Researcher: The target is a bacterial DUF721 domain-containing protein: MQKISGILSKLLKQYGLEGKMLEYTMADKWEAIVGNTIATHTCPAGIRYKKLYILVDSPVWVQEMSFYKDELIEKVNNYFGKKIINDVYLKTGNILNGK

The starting design is an antibody Fv: VH: QVQLQESGAGLVKPSETLSLTCGVAGGLDNFDTYSWIRQPPGKGLEWIGEIYLDGSTYYNPSLKSRVTISVDTSKSQFSLKLSSVTAADTAVYYCAREVLLRIGVFAFLYWGQGTLVTVSS VL: DIQMTQSPSILSASVGDRVTITCRASQSIGTKLAWYQQKPGKAPTLVIYDASTRASGVPSRFSGTESGTEFTLTISSLQPDDFATYYCQQSYSPHLTFGQGTKLEIK

Modelled complex:
């Protein structure tokens, strides 16, 4: 199935859609990427210019997650096997489904 | 309802520095970017640059050597300095706020009313 | 740099007409395109974002579509309030660029 994933990645890049697929995978696999504790209080809100935007369900958790920024960056990049983000922006907001 | 308000001198002498400030009602947001966009009389919109709350900036390459955008979080303001101005820099200057509208989707939802700056020899 | 080319530059139309404004990107930008409306002496206002999504409060007669690098703003039944200048804008790259604008005038 690696071959199918590689072909899809090339097609998405050809049509300028690789970023949307990355954002979809991030949302779909969020708990696997960041762990249950973080995933319970957060959801990914998109990537722009290698900055990951994360909605957090309370101001207390924004403070806690700020302590974790470097660790979050490492977890995300390790999951995807390459450097897809270099920073994290946190804000309180409405957590989507699966939160 | 005024979300953004430009202020600064409306007349600038050639070779001097154009300086504007934008006040942001309701405070600065960590997800937003704060931009300057200008429009010469009778012409189209030209993006000047943007700043994030962490001080990161992106500038229009054609203006980059003359542009500085800064943010003052304690005053909920961001500013534009454009050095070495000429008559070609005469324009209406807008501050604008690009916001997250959906997952991964940003747009300029909030604009100031604009301020005319004339560069007069 | 990503160049955005609008056509036409000026469009004359009557109330009730269906009008179409086109914006072409110099490279693939996915759906990273917005449309703005500007009336004389006023700041631009957001009409469409993400190529096809209407901003809050925008009438349903406005729609956006995309095909490859070509983006289209359509007004299905022109109203007096719709006579304005329209700009497309890409946000795919950090160097944001606008189209040169389309002035929609009363015929």
């Amino acid at each position: 199935m690696q071959k199918i994933s590689g072909i899809l990645s090339k097609l998405l890049k050809q049509y300028g859609l690789e970023g949307k697929m990355l954002e979809y995978t991030m949302a779909d696999k969020w708990e696997a990427i960041v762990g249950n504790t973080i995933a319970t209080h957060t959801c990914p809100a998109g990537i722009r210019y290698k900055k990951l935007y994360i909605l957090v369900d309370s101001p207390v958790w924004v403070q806690e997650m700020s302590f974790y920024k470097d660790e979050l960056i490492e977890k995300v990049n390790n999951y995807f096997g390459k450097k897809i983000i270099n920073d994290v922006y946190l804000k309180t907001g409405n957590i989507l489904n699966g939160k | 309802q005024v979300q953004l308000q430009e202020s600064g001198a409306g007349l600038v002498k050639p070779s001097e520095t154009l300086s504007l400030t934008c006040g942001v009602a309701g405070g600065l947001d960590n997800f937003d970017t704060y931009s300057w966009i200008r429009q010469p009389p009778g012409k189209g919109l030209e993006w000047i640059g943007e700043i994030y709350l962490d001080g990161s900036t992106y500038y229009n390459p054609s203006l980059k050597s003359r542009v500085t955008i800064s943010v003052d979080t304690s005053k909920s303001q961001f500013s534009l300095k454009l050095s070495s101005v000429t008559a070609a820099d005469t324009a209406v200057y807008y501050c604008a706020r690009e916001v997250l509208l959906r997952i991964g989707v940003f747009a300029f939802l909030y604009w100031g009313q604009g301020t005319l700056v004339t560069v007069s020899s | 740099d990503i160049q955005m080319t609008q056509s036409p530059s000026i469009l004359s139309a009557s109330v009730g007409d269906r009008v179409t404004i086109t914006c072409r990107a110099s490279q693939s930008i996915g759906t990273k395109l917005a449309w703005y409306q500007q009336k004389p002496g006023k700041a631009p206002t957001l009409v469409i974002y993400d190529a096809s999504t209407r901003a809050s409060g925008v009438p349903s007669r406005f729609s956006g579509t995309e095909s490859g690098t070509e983006f289209t703003l359509t007004i299905s039944s022109l109203q007096p309030d719709d006579f304005a200048t329209y700009y497309c804008q890409q946000s795919y790259s950090p160097h944001l660029t606008f189209g040169q604008g389309t002035k929609l005038e009363i015929k």

How does it sit on the target?

Modeller: Heavy-chain Phe31 lies against target strand residues Tyr53, Ile54, Leu55, Tyr89, Leu90 and Lys91. CDR-H3 meets target Ala45, Arg48 and Tyr53, with heavy-chain Glu98 forming a salt bridge to Arg48. CDR-L3 holds the target's loop residue Tyr49, and light-chain Asp50 pairs with Lys20 on a target helix.

Numbering is sequential along each chain. All structures and binding changes here are predictions, not measurements.

Researcher: Heavy-chain S56Y+L100I changes a CDR-H2 serine that grazes target Lys51 and a CDR-H3 leucine that grazes target Ala45. Does it weaken the interaction?

Modeller: Yes, the predicted interaction is much weaker than for the parent sequence, meaning the best design so far. No reliable pose emerges to explain why, and neither swap can be singled out.

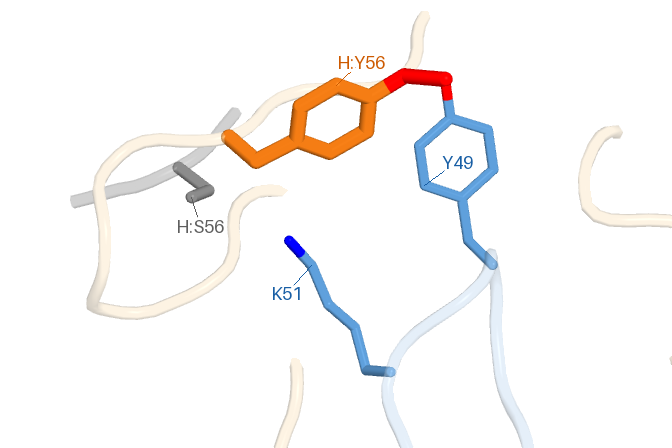
Heavy-chain S56Y, with the old side chain gray, the new one orange, and target Tyr49 and Lys51 blue. Throughout, dashed lines are the polar contacts of just the one model drawn; the text goes by what most predictions agree on, which may be fewer bonds.

Researcher: In CDR-H3, heavy-chain Gly104 hydrogen-bonds to target Ala45, backbone to backbone. Is the G104L mutant a poorer binder?

Modeller: Yes, it is predicted to be far poorer, with no dependable pose. Such a close backbone approach probably leaves little room for a side chain.

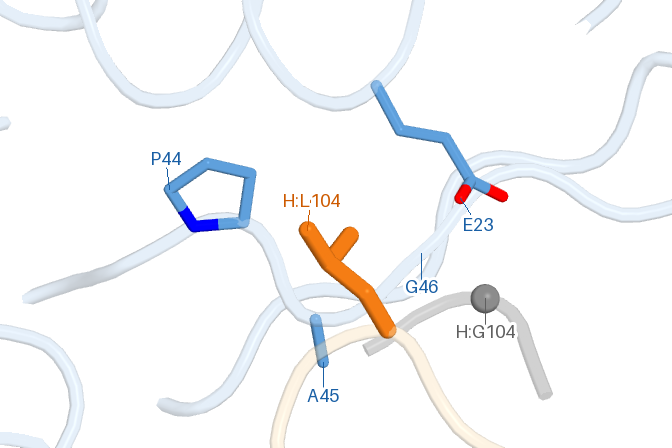
Heavy-chain G104L beside target Glu23, Pro44, Ala45 and Gly46.

Researcher: Evaluate heavy-chain R102S, at a CDR-H3 position with no lasting target contact.

Modeller: It probably outperforms the parent sequence in the model, and it is carried forward. Serine makes no lasting contact either, so contacts don't explain the gain. Removing a positive charge may help near this lysine-rich target.

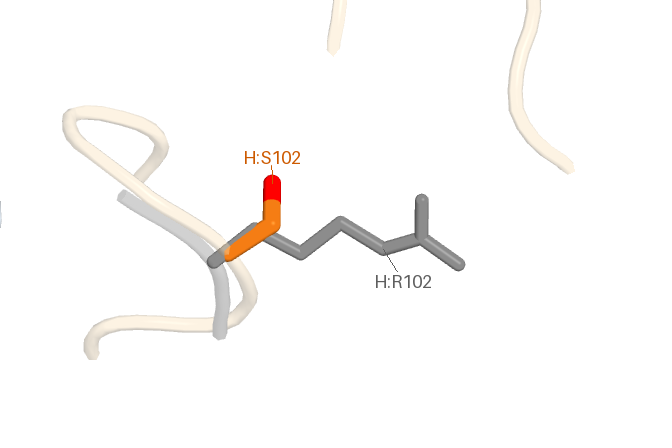
Heavy-chain R102S, with no target residue close enough to draw.

Researcher: Heavy-chain D29W+G104E replaces that glycine and a CDR-H1 aspartate that rests against target Lys91 in a salt bridge. Does it tighten or loosen the modelled complex?

Modeller: It loosens it greatly, leaving no trustworthy pose. Losing the charge pair and crowding the glycine's site could each contribute.

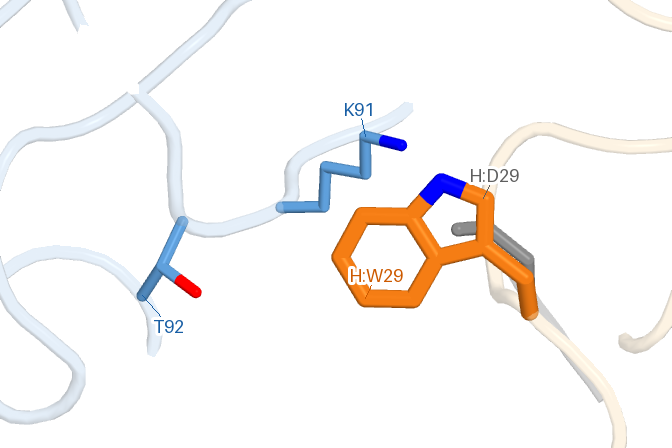
Heavy-chain D29W, laid onto the earlier design's pose, near target Lys91 and Thr92.

Researcher: Heavy-chain D29L+F106S replaces the same aspartate and a CDR-H3 phenylalanine lying against target Arg48 and Tyr53. Does it improve binding?

Modeller: No, predicted binding is much worse, and the placement is uncertain. Both a salt bridge and aromatic packing are given up, and either might be responsible.

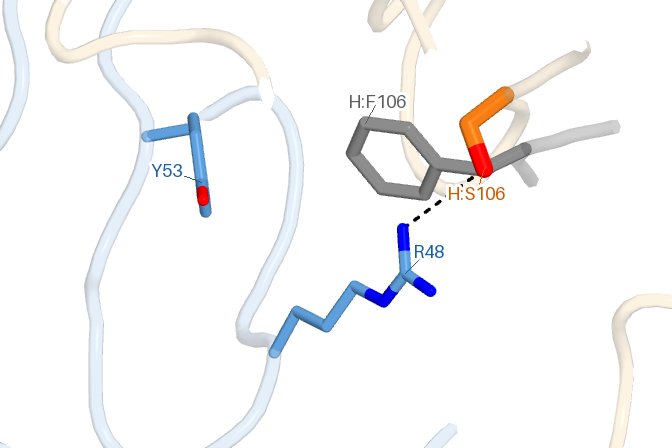
Heavy-chain F106S beside target Arg48 and Tyr53.

Researcher: Heavy-chain G104H + light-chain S28Y alters the glycine and a CDR-L1 serine that touches target Tyr15 and hydrogen-bonds to the target's Gln14 backbone. Would that mature affinity?

Modeller: No, computed affinity erodes sharply. Histidine keeps the backbone bond and presses against target Glu23, Ala45 and Gly46, while tyrosine meets target Gly16 and Leu17. New salt bridges form elsewhere, but the light chain's packing and salt bridge with target Lys20 disappear. The added bulk may shift the whole fit.

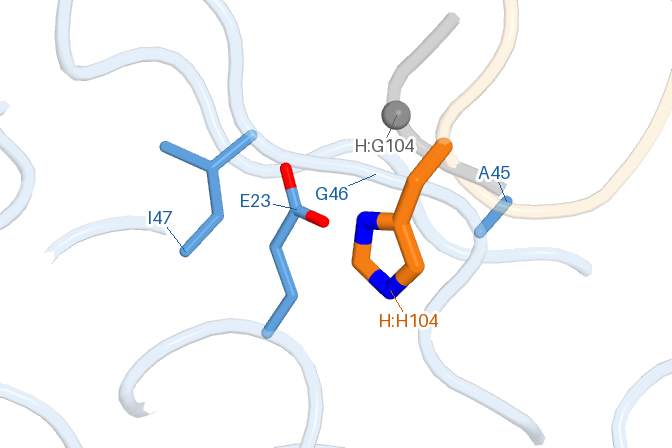
Heavy-chain G104H among target Glu23, Ala45, Gly46 and Ile47.

Researcher: Does heavy-chain F106M, replacing only the ring against target Arg48 and Tyr53, weaken the interaction?

Modeller: Yes, severely in the prediction, and no convincing pose remains. Hydrophobicity alone seems insufficient. A flat aromatic face probably suits the arginine and tyrosine better than a flexible chain does.

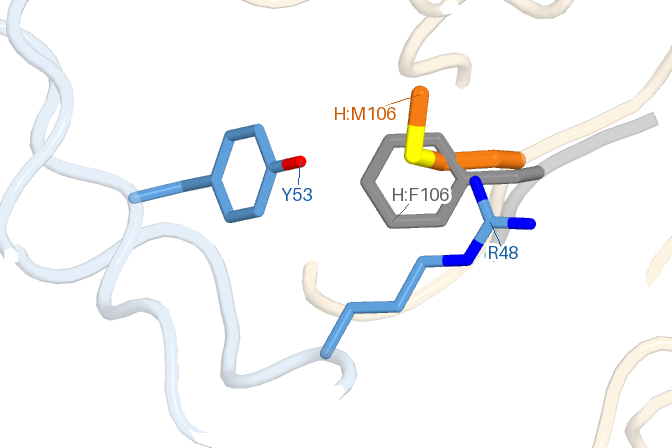
Heavy-chain F106M beside target Arg48 and Tyr53.

Researcher: Heavy-chain G104N + light-chain Y92N changes the glycine bonded to target Ala45 and a CDR-L3 tyrosine that brushes target Gly16, Glu18 and Tyr49. Is this mutant a poorer binder?

Modeller: Yes, a far poorer one in the model. Heavy-chain Asn104 keeps the bond, touches target Glu23 and Gly46, and hydrogen-bonds to the target's Ile47 backbone. Light-chain Asn92 just brushes target Tyr49. The light chain gains a salt bridge to target Glu23 but loses its bridge to Lys20 and its bond to Gln14, again suggesting a shifted fit.

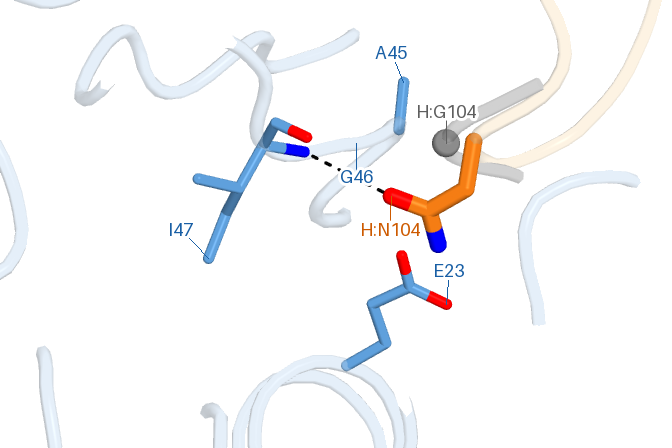
Heavy-chain G104N among target Glu23, Ala45, Gly46 and Ile47.

Researcher: Evaluate light-chain H95P, where the CDR-L3 histidine has no persistent target contact.

Modeller: It is expected to underperform the parent sequence by a wide margin. Proline makes no persistent contact either, but light-chain Ser91 and Ser93 lose their backbone hydrogen bonds to target Tyr49. Its rigid ring probably reshapes the loop, and a new salt bridge from heavy-chain Glu50 to target Arg48 does not compensate.

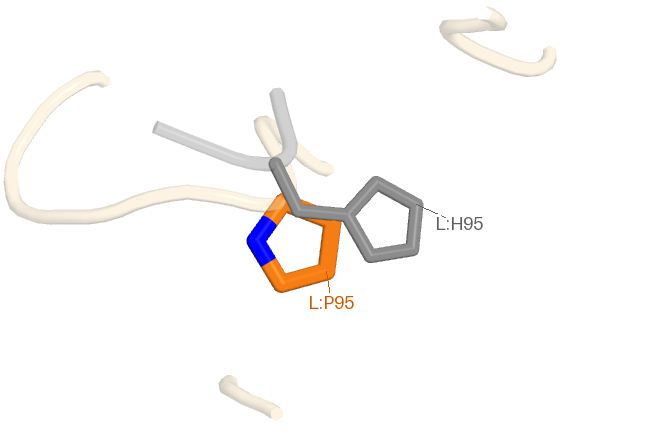
Light-chain H95P, with no target residue near enough to show.

Researcher: Heavy-chain F31D+S56F replaces the CDR-H1 ring lying across the target's strands and a serine now grazing target Tyr89. Does it tighten or loosen the modelled complex?

Modeller: It loosens it drastically, with no reliable pose. Putting a small charged group on that largely hydrophobic patch is a likely cause, though the swaps aren't separated.

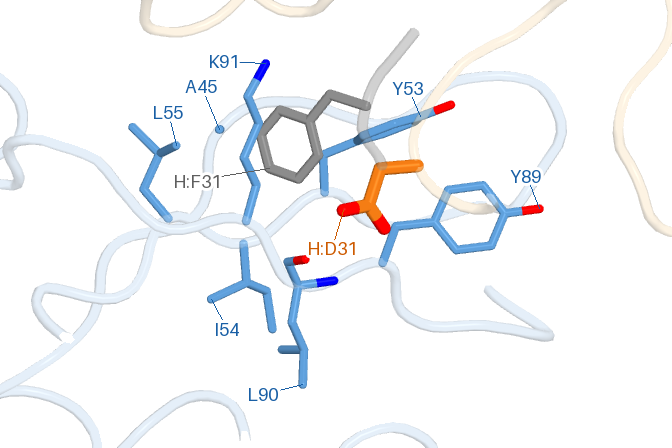
Heavy-chain F31D with target Ala45, Tyr53, Ile54, Leu55, Tyr89, Leu90 and Lys91.

Researcher: Heavy-chain Y58N + light-chain S91D changes a CDR-H2 tyrosine against target Tyr49 and Lys51, and a CDR-L3 serine whose backbone bonds to that Tyr49. Does it improve binding?

Modeller: Yes, predicted binding improves, and both swaps join the parent sequence. Heavy-chain Asn58 has no steady contact, while light-chain Asp91 keeps the backbone bond and adds a salt bridge to target Arg48. That charge pair is a plausible reason, although neither swap appears alone.

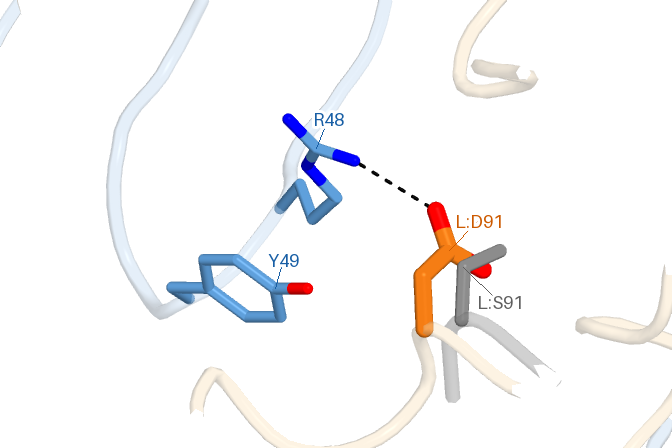
Light-chain S91D beside target Arg48 and Tyr49.

Researcher: Heavy-chain L28F+L100M replaces a CDR-H1 leucine without stable target contact and the leucine grazing target Ala45. Would that count as affinity maturation?

Modeller: Yes, computed affinity rises, and both swaps are kept. Heavy-chain Phe28 still has no stable contact, but heavy-chain Met100 nestles against target Ala45 and Tyr53, and heavy-chain Phe31 now reaches that alanine too. Methionine may fill out this patch, though an indirect effect of L28F remains possible.

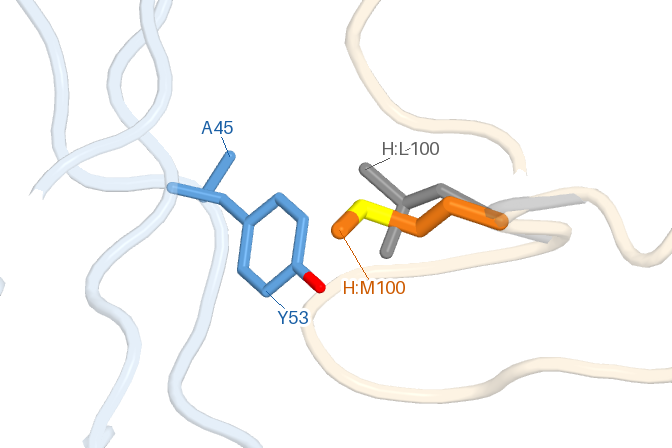
Heavy-chain L100M beside target Ala45 and Tyr53.

Researcher: Does heavy-chain G104I, at the backbone link to target Ala45, weaken the interaction?

Modeller: Yes, the modelled interaction weakens greatly. Isoleucine touches target Ala45 through Arg48 and Tyr53, but the backbone bond is gone. Heavy-chain Phe31 and Met100 lose target Ala45, and light-chain Thr31 loses its packing on target Lys20. The branched side chain seems to wedge the surfaces apart.

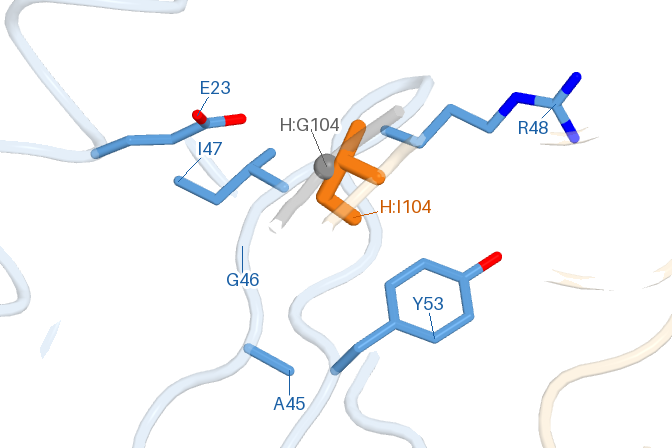
Heavy-chain G104I among target Glu23, Ala45, Gly46, Ile47, Arg48 and Tyr53.

Researcher: Heavy-chain D29E+N30Y changes the aspartate paired with target Lys91 and its CDR-H1 neighbour, which hydrogen-bonds to the target's Leu90 backbone. Is this a poorer binder?

Modeller: Yes, it is predicted to be poorer. Glutamate keeps the salt bridge without the packing, and tyrosine trades the hydrogen bond for contact with target Tyr89 and Leu90. Heavy-chain Phe31 loses target Ala45 and Leu90, so larger neighbours may unseat it.

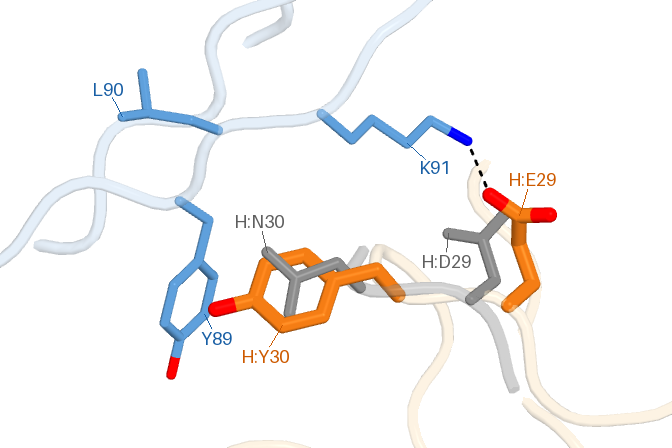
Heavy-chain D29E+N30Y beside target Tyr89, Leu90 and Lys91.

Researcher: Evaluate heavy-chain I103V, where the CDR-H3 isoleucine leans on target Ala45.

Modeller: It probably matches the parent sequence in predicted binding, and is not adopted. Valine keeps that contact, so the extra carbon appears dispensable.

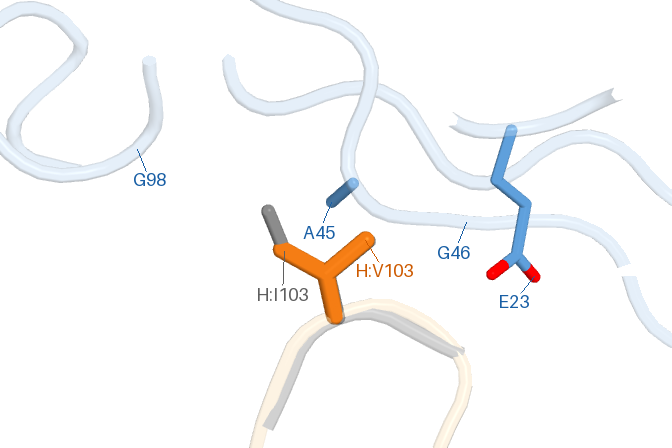
Heavy-chain I103V with target Glu23, Ala45, Gly46 and Gly98.

Researcher: Light-chain Tyr92 now only skims target Tyr49. Does Y92I tighten or loosen the modelled complex?

Modeller: It loosens it. Isoleucine skims the same residue, so the contacts offer no explanation.

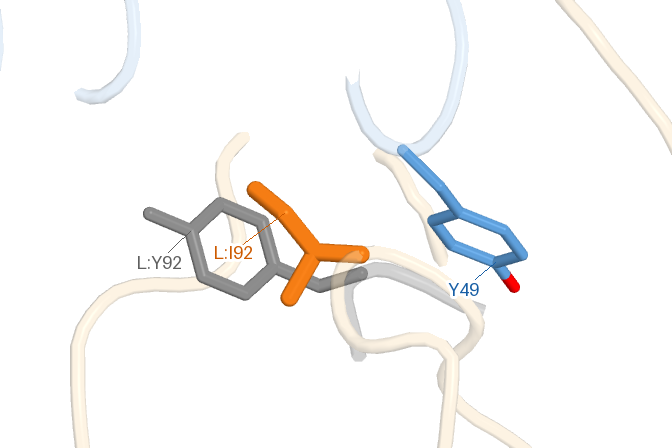
Light-chain Y92I beside target Tyr49.

Researcher: Light-chain Ser28 now lightly touches target Lys13 and Gly16. Does S28K improve binding?

Modeller: No, the prediction is roughly neutral, so serine stays. Lysine hydrogen-bonds to the target's Gln14 backbone, but such a bond at the rim may be worth little in competition with water.

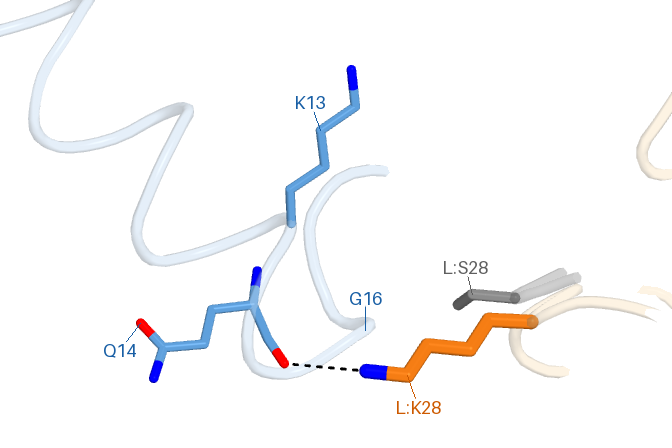
Light-chain S28K near target Lys13, Gln14 and Gly16.

Researcher: Heavy-chain Y52Q + light-chain P94V replaces a CDR-H2 tyrosine against target Lys51 and Tyr89, and a CDR-L3 proline against target Tyr49. Would that mature affinity?

Modeller: No, predicted affinity erodes. Glutamine hydrogen-bonds to target Tyr53 and Tyr89 and still rests on the latter, but no longer on Lys51. Valine retains target Tyr49. Losing either the aromatic surface or proline's rigidity may outweigh the new bonds.

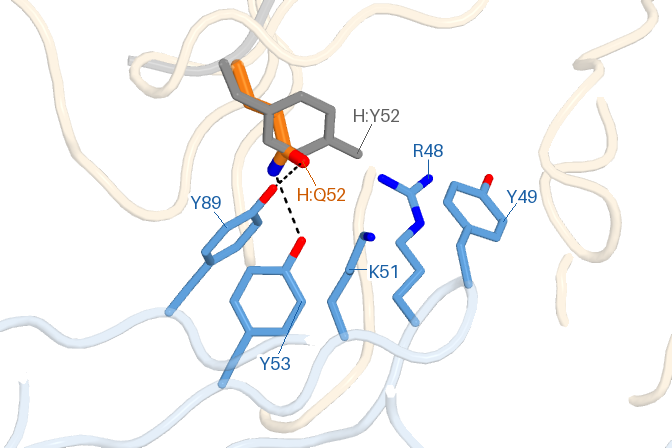
Heavy-chain Y52Q with target Arg48, Tyr49, Lys51, Tyr53 and Tyr89.

Researcher: Which design comes out best overall?

Modeller: The one carrying heavy-chain L28F+Y58N+L100M+R102S and light-chain S91D. It is predicted to bind far better than the start, with a confidently modelled interface: VH: QVQLQESGAGLVKPSETLSLTCGVAGGFDNFDTYSWIRQPPGKGLEWIGEIYLDGSTNYNPSLKSRVTISVDTSKSQFSLKLSSVTAADTAVYYCAREVMLSIGVFAFLYWGQGTLVTVSS VL: DIQMTQSPSILSASVGDRVTITCRASQSIGTKLAWYQQKPGKAPTLVIYDASTRASGVPSRFSGTESGTEFTLTISSLQPDDFATYYCQQDYSPHLTFGQGTKLEIK

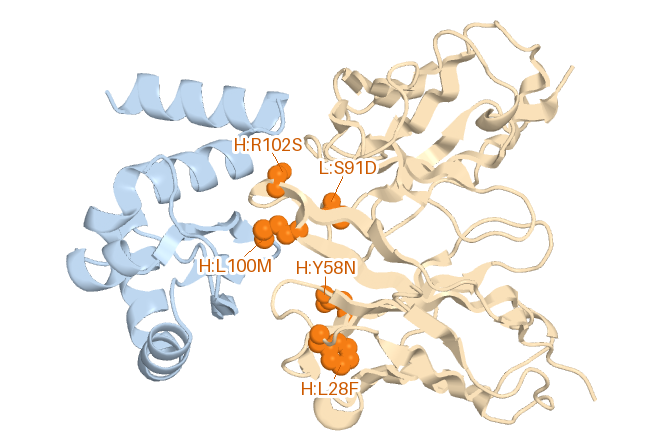
The whole final complex, with the target pale blue, the binder pale orange, and side chains that differ from the start as orange spheres.

Researcher: What does this target want from a binder?

Modeller: The predictions favor aromatic rings at heavy-chain 31 and 106, covering the target's strands around Tyr53, and glycine at heavy-chain 104 for a close backbone bond to target Ala45. Nearby, heavy-chain 103 accepts isoleucine or valine, and heavy-chain Met100 is favored together with Phe28.

They also favor acids facing the target's basic residues: heavy-chain Asp29 for Lys91, heavy-chain Glu98 and light-chain Asp91 for Arg48, and light-chain Asp50 for Lys20. Serine is preferred to arginine at heavy-chain 102. Heavy-chain Asn30 and Tyr52 and light-chain Tyr92 and Pro94 look worth keeping, though only Tyr92 is changed in isolation.

They disfavor adding a side chain at heavy-chain 104, removing either central ring, and placing proline at light-chain 95, which appears to disturb the backbone's hold on target Tyr49. Extra contacts tend not to help when they displace the ones already holding the interface together.